Designing a minibinder against a rhodanese domain-containing protein

This site on a rhodanese domain-containing protein from Bacteroidota mixes several kinds of chemistry. Leucine and isoleucine side chains lie among arginines, glutamates and glutamines, beside a loop with exposed backbone. A binder has to cover the nonpolar surface while accommodating charges of both signs and polar groups that would otherwise bond to water. All structures and outcomes described here are computed predictions, and none has been measured.

Target sequence: MNHNPSHHSNSPDITAAELHERLKAGEKLSIIDVREPIEFHTHNVGGENIPLGKLTQEPDELPFDEGEEIILICQAGLRSRTAQQILQQNGYTHTRNLKGGLLALRRLGG

Starting binder, 68 residues: MTREAKEIILRQIARSIEGYRIYREALERNGGGSDAEREIVDELREDVEFALAVYARMLAELRAEEAQ

Computed backbone of the complex, before any changes:
Amino acid sequence: MNHNPSHHSNSPDITAAELHERLKAGEKLSIIDVREPIEFHTHNVGGENIPLGKLTQEPDELPFDEGEEIILICQAGLRSRTAQQILQQNGYTHTRNLKGGLLALRRLGG
Amino acid sequence: MTREAKEIILRQIARSIEGYRIYREALERNGGGSDAEREIVDELREDVEFALAVYARMLAELRAEEAQ
Repeated sequence: MNHNPSHHSNSPDITAAELHERLKAGEKLSIIDVREPIEFHTHNVGGENIPLGKLTQEPDELPFDEGEEIILICQAGLRSRTAQQILQQNGYTHTRNLKGGLLALRRLGG
Repeated sequence: MTREAKEIILRQIARSIEGYRIYREALERNGGGSDAEREIVDELREDVEFALAVYARMLAELRAEEAQ
């Protein structure tokens, strides 16, 4: 059975397994990490670091197209769910939350 | 952002925090959970603390708008 890593683009969630494979494949992804800068600088998987509080204040200053797949990341997946709601309320129609956050992704990659 | 959007976001935060509380309490009733489950709870608690700060700020914004 042929693998198709882009087949899940309509889902409101992205699993750690899917994200891991897409990152390993070198796919260019639009990622927003909504953790605080100290967390981001300690460890991250790339993308834009826009802390959740800033996102609530300036949701229309994002460097992404409104229809673009935007992957939202935080440590355990709760802050990024809120970020997803904020973006949906501001016209970003293709947002996906990393289920279980960076914790889940770390446990896959070892 | 509209008043309605802020209300939707506040409700989403409240639901997320309640989900965290239910999960944490279930683990406590069952012996506190495994080391892995405890790490998940600790990371979720940290997420909740940041989400509460957003909740407080957004609620203050809504109250200021009502005073206009």

The starting binder meets the target mainly through two helices. Helix 1 lies along the target helix that includes Leu78, Thr82 and Gln89. Helix 2 runs from target Arg107, across the Cys74 to Gly77 loop, to target Leu52 and Thr56. Each step modifies the best design so far and is compared with it.

Step 1. M1E makes predicted binding much weaker. Met1, in the loop that begins the binder, rests against target Thr56, and with glutamate there the binder has no reliable placement. A charge may suit this contact less than methionine's flexible, nonpolar chain.

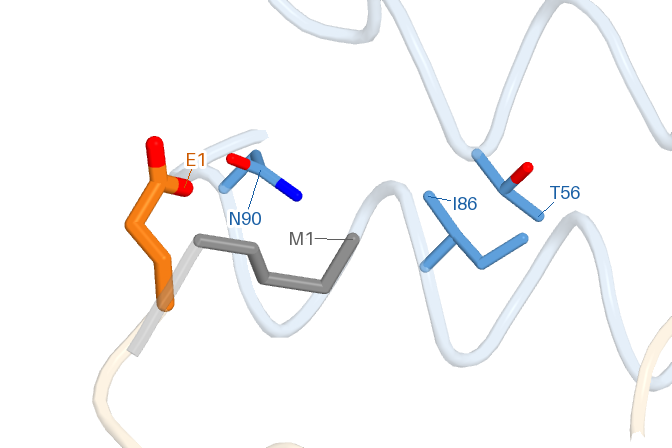
M1E laid onto the earlier pose, with the old side chain in gray, the new one in orange, and target Thr56, Ile86 and Asn90 in blue. These views use one predicted model apiece and draw its polar contacts as dashes; the text counts only contacts that most of the models share.

Step 2. V54Q comes out far behind in the prediction. Val54 on binder helix 2 makes a hydrophobic contact with target Leu52, whereas the variant finds no convincing position on the target. Glutamine is both longer and more polar, and either property could spoil the fit.

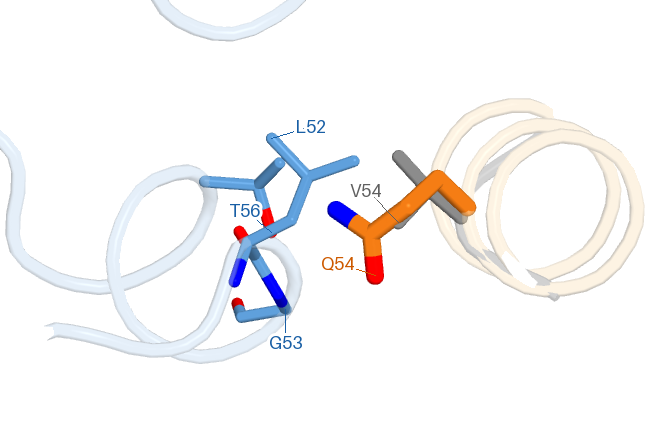
V54Q overlaid on the earlier pose, near target Leu52, Gly53 and Thr56.

Step 3. With K6L, predicted binding is much weaker. Lys6 on binder helix 1 has no lasting contact with the target, yet leucine leaves the arrangement of the complex uncertain. The contacts do not explain this result.

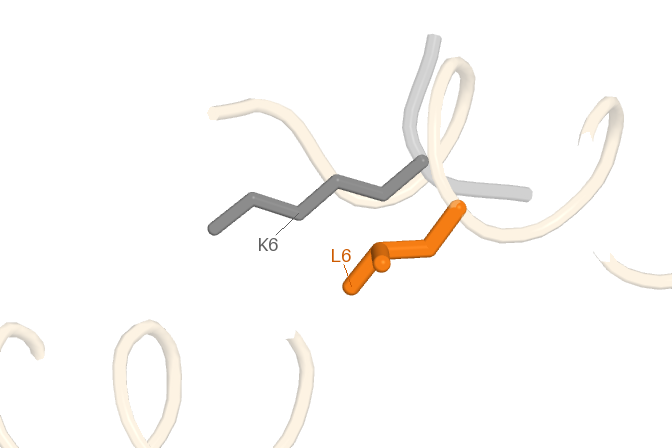
K6L laid onto the earlier pose, with no target residue near enough to draw.

Step 4. D47Y/V54T falls far behind in the prediction. Asp47 on binder helix 2 hydrogen-bonds to the backbone of target Ala76, Gly77 and Leu78 and forms a salt bridge with Arg79. A bulky, neutral tyrosine is unlikely to reproduce that network, while threonine brings a hydroxyl to the position facing target Leu52. The variant cannot be placed reliably, and the effects of the two substitutions cannot be separated.

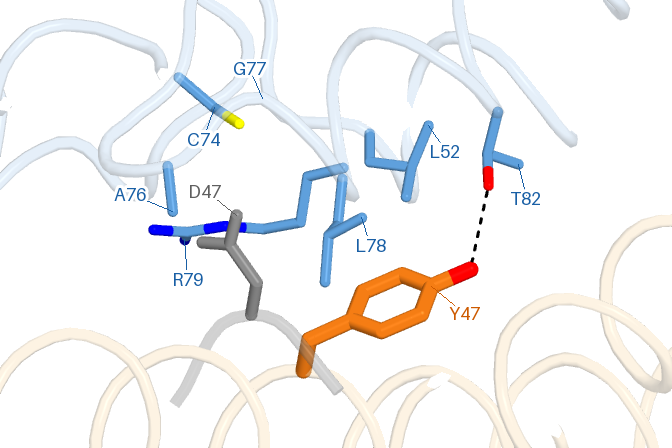
D47Y among target Leu52, Cys74, Ala76 to Arg79, and Thr82.

Step 5. Q12E/E46R makes predicted binding much stronger. Glu46 on binder helix 2 sits near target Glu39, a like charge, and arginine replaces that repulsion with a salt bridge. On helix 1, binder Gln12 touches target Arg81, Thr82 and Gln85 and hydrogen-bonds to Thr82, while Glu12 keeps only the Gln85 contact. Binder Met1 also leaves target Thr56, and binder Asp47 no longer packs against target Ala76. The charge reversal is a plausible source of the gain, but neither substitution is tested alone. Both are carried forward.

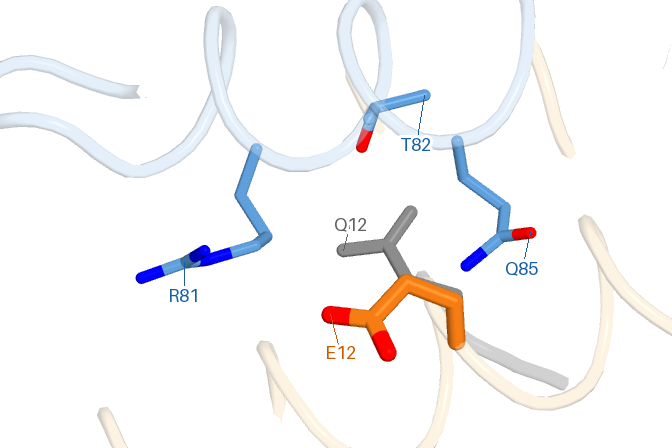
Q12E beside target Arg81, Thr82 and Gln85.

Step 6. V54I leaves the design far behind in the prediction. Valine and isoleucine at this binder position both touch target Leu52 and Thr56, so the contacts show no cause. Since glutamine also does poorly, there may be little room for anything larger than valine, polar or not.

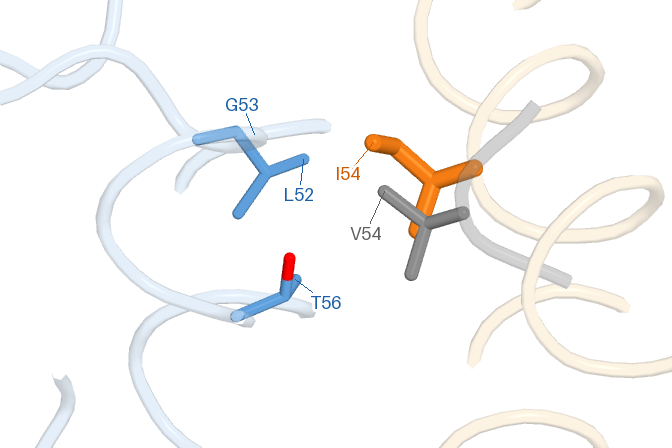
V54I facing target Leu52, Gly53 and Thr56.

Step 7. Predicted binding is much weaker with A5L/V54E. Ala5 on binder helix 1 lies against target Gln89, and binder Val54 against target Leu52 and Thr56, but the variant has no dependable pose. A larger, charged residue at 54 would fit the earlier losses there, although the added bulk at 5 may also contribute.

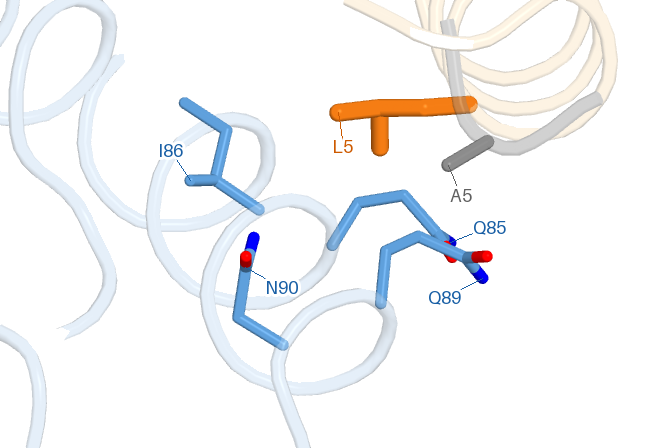
A5L overlaid on the earlier pose, with target Gln85, Ile86, Gln89 and Asn90.

Step 8. A51M comes out ahead in the prediction. Ala51 on binder helix 2 only grazes target Leu78 and Thr82, whereas methionine settles against Leu78 and Arg79, probably filling space that alanine leaves open. Binder Met1 and Asp47 regain their packing with target Thr56 and Ala76, respectively. In exchange, binder Ile9 loses target Gln89, binder Ser16 loses target Leu78, and binder Val54 loses target Thr56. Met51 joins Glu12 and Arg46 in the best design so far.

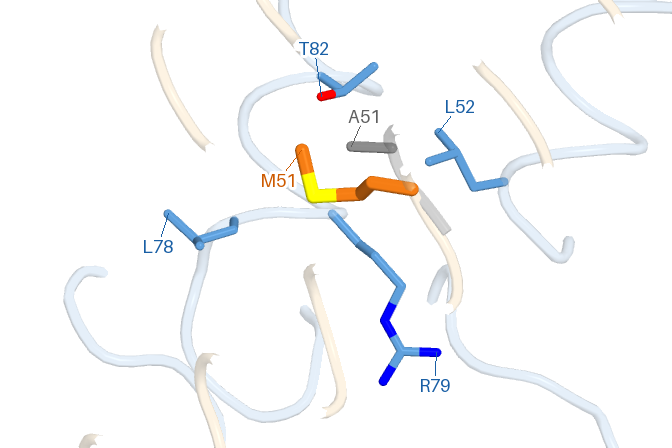
A51M with target Leu52, Leu78, Arg79 and Thr82.

Step 9. E39P gives weaker predicted binding. The binder's own Glu39, on helix 2, rests on target Leu103 and forms salt bridges with Arg106 and Arg107. Proline merely brushes Leu103 and Arg107. The missing charge pairing is a likely cause, and proline may also strain the helix.

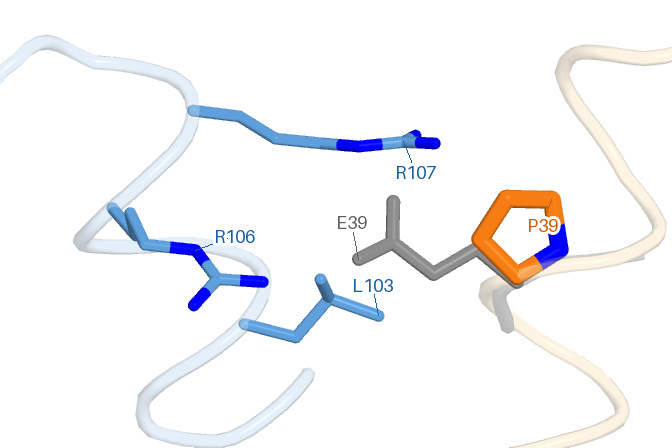
E39P near target Leu103, Arg106 and Arg107.

Step 10. A5T/D47E comes out about level in the prediction. Binder Thr5 touches target Gln89 just as alanine does. Binder Glu47 retains the hydrogen bonds to the target backbone and the salt bridge to Arg79, and also reaches target Cys74 and Gln75. The pair is not kept.

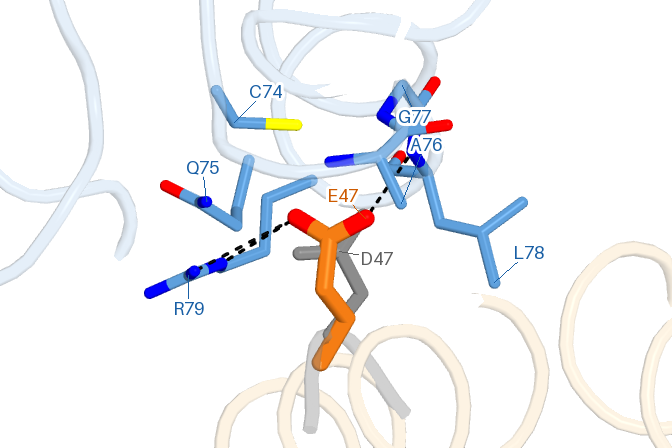
D47E beside the target stretch from Cys74 to Arg79.

Step 11. With G19E/D47E, predicted binding is essentially unchanged. Gly19 on binder helix 1 has no consistent partner, while Glu19 forms a salt bridge with target Arg81. Binder Glu47 behaves as before, and binder Ser16 regains target Leu78. The new bridge may only repay the cost of drawing its charges out of water. Neither substitution is carried forward.

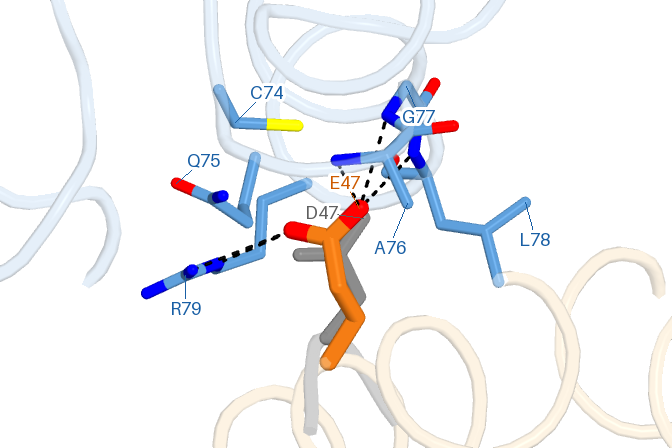
D47E with target Cys74, Gln75, Ala76, Gly77, Leu78 and Arg79.

Step 12. D47E alone is roughly even with the best design so far in the prediction. Either acid engages the backbone of target Ala76 to Leu78 and the charge of Arg79, and glutamate's extra reach to Cys74 and Gln75 brings no clear benefit. This suggests that the carboxylate matters more than the length of its side chain. The binder keeps Asp47.

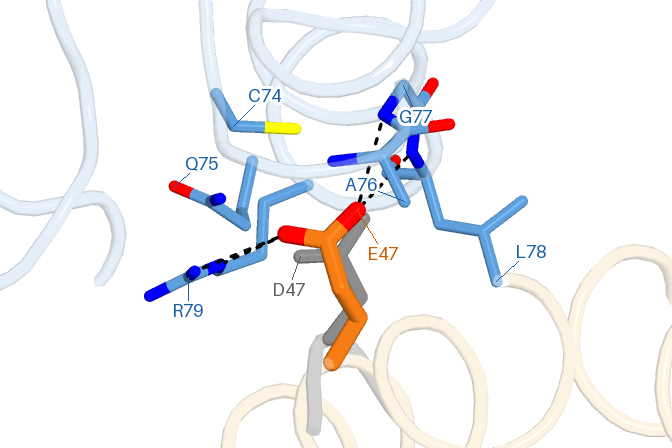
D47E against target residues Cys74 through Arg79.

Step 13. E39W comes out behind in the prediction. Tryptophan preserves the contact with target Leu103 but gives up the salt bridges to Arg106 and Arg107. Target Arg107 also loses its backbone hydrogen bond with binder Ala36 and its contact with binder Ile40. A new hydrogen bond from binder Glu43 to target Gln75 apparently does not compensate. As with proline, removing the negative charge is the likely cost.

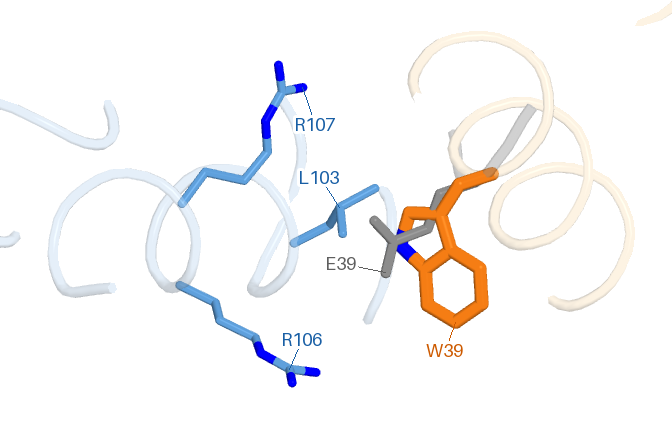
E39W alongside target Leu103, Arg106 and Arg107.

Step 14. For I9V/E43I, predicted binding is much weaker. Ile9 on binder helix 1 touches target Gln85 and Ile86, but the shorter valine reaches only Ile86. On helix 2, binder Ile43 keeps glutamate's contacts with target Gln75 and Leu103, though it offers no polar group. Binder Glu39 loses target Leu103, and binder Asp47 loses its hydrogen bond and packing with target Ala76. Helix 2 may therefore sit less well, but neither substitution can be singled out.

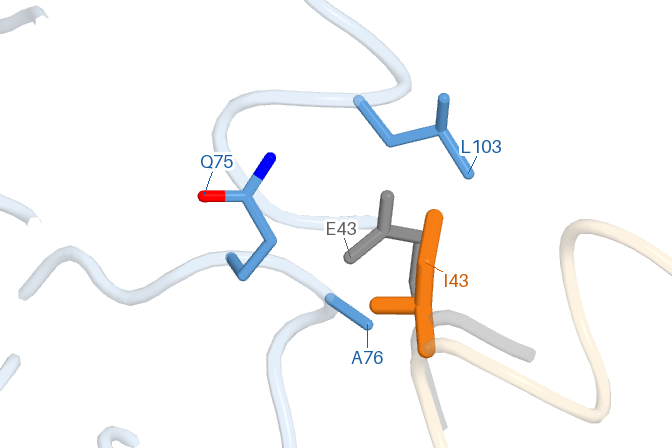
E43I next to target Gln75, Ala76 and Leu103.

Step 15. L44K lands far behind in the prediction. Leu44 on binder helix 2 nestles against target Ala76 and Leu78, and with lysine no trustworthy pose emerges. Burying a charge against these nonpolar side chains is probably costly.

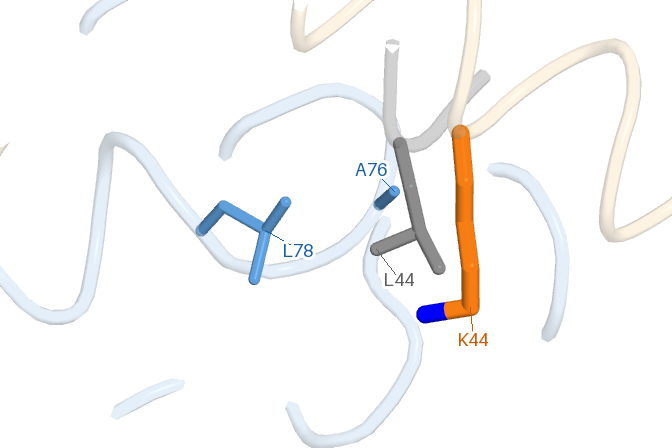
L44K facing target Ala76 and Leu78.

Step 16. E4R leaves predicted binding about the same. Neither glutamate nor arginine at this position on binder helix 1 stays in contact with the target, which may be why reversing the charge matters little. The substitution is not kept.

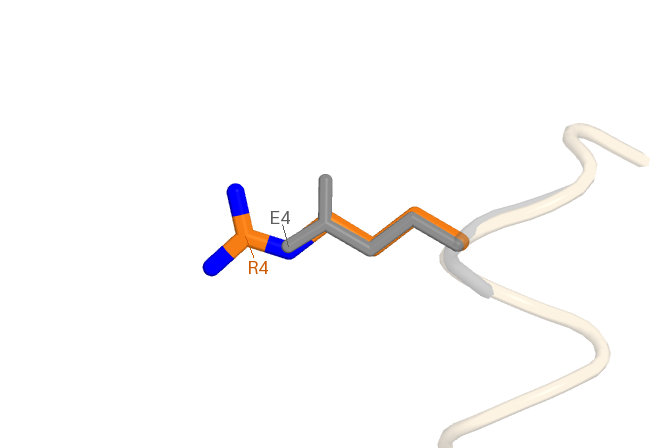
E4R, with no target residue close enough to show.

The best design overall is Q12E/E46R/A51M. Its interface is modelled with confidence, and its predicted binding is much stronger than that of the starting binder.

Final sequence: MTREAKEIILREIARSIEGYRIYREALERNGGGSDAEREIVDELRRDVEFMLAVYARMLAELRAEEAQ

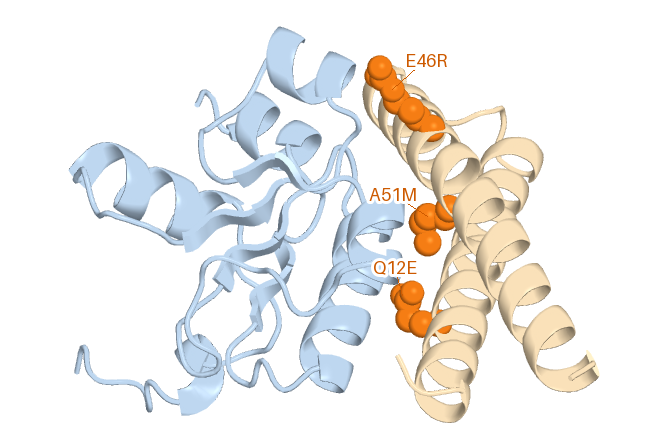
The final complex, with the target in pale blue, the binder in pale orange, and the side chains that differ from the start as orange spheres.

The predictions favor a binder whose helix 2 matches the target's charges locally. Binder position 47 calls for aspartate or glutamate to meet the backbone of target Ala76 to Leu78 and the charge of Arg79. Binder position 39 does best with glutamate facing target Arg106 and Arg107. Arginine at binder position 46, opposite target Glu39, is favored in combination with binder Glu12.

Nonpolar side chains of suitable size complete the interface: binder Leu44 against target Ala76 and Leu78, binder Met51 against target Leu78 and Arg79, and binder Val54 against target Leu52. The predictions argue against glutamate at binder position 1, lysine at 44, larger residues at 54 and loss of the acid at 39. They also favor retaining binder Lys6 and, as a pair, Ile9 and Glu43. Extra contacts, such as those made by binder Glu19 and Glu47, do not guarantee stronger predicted binding.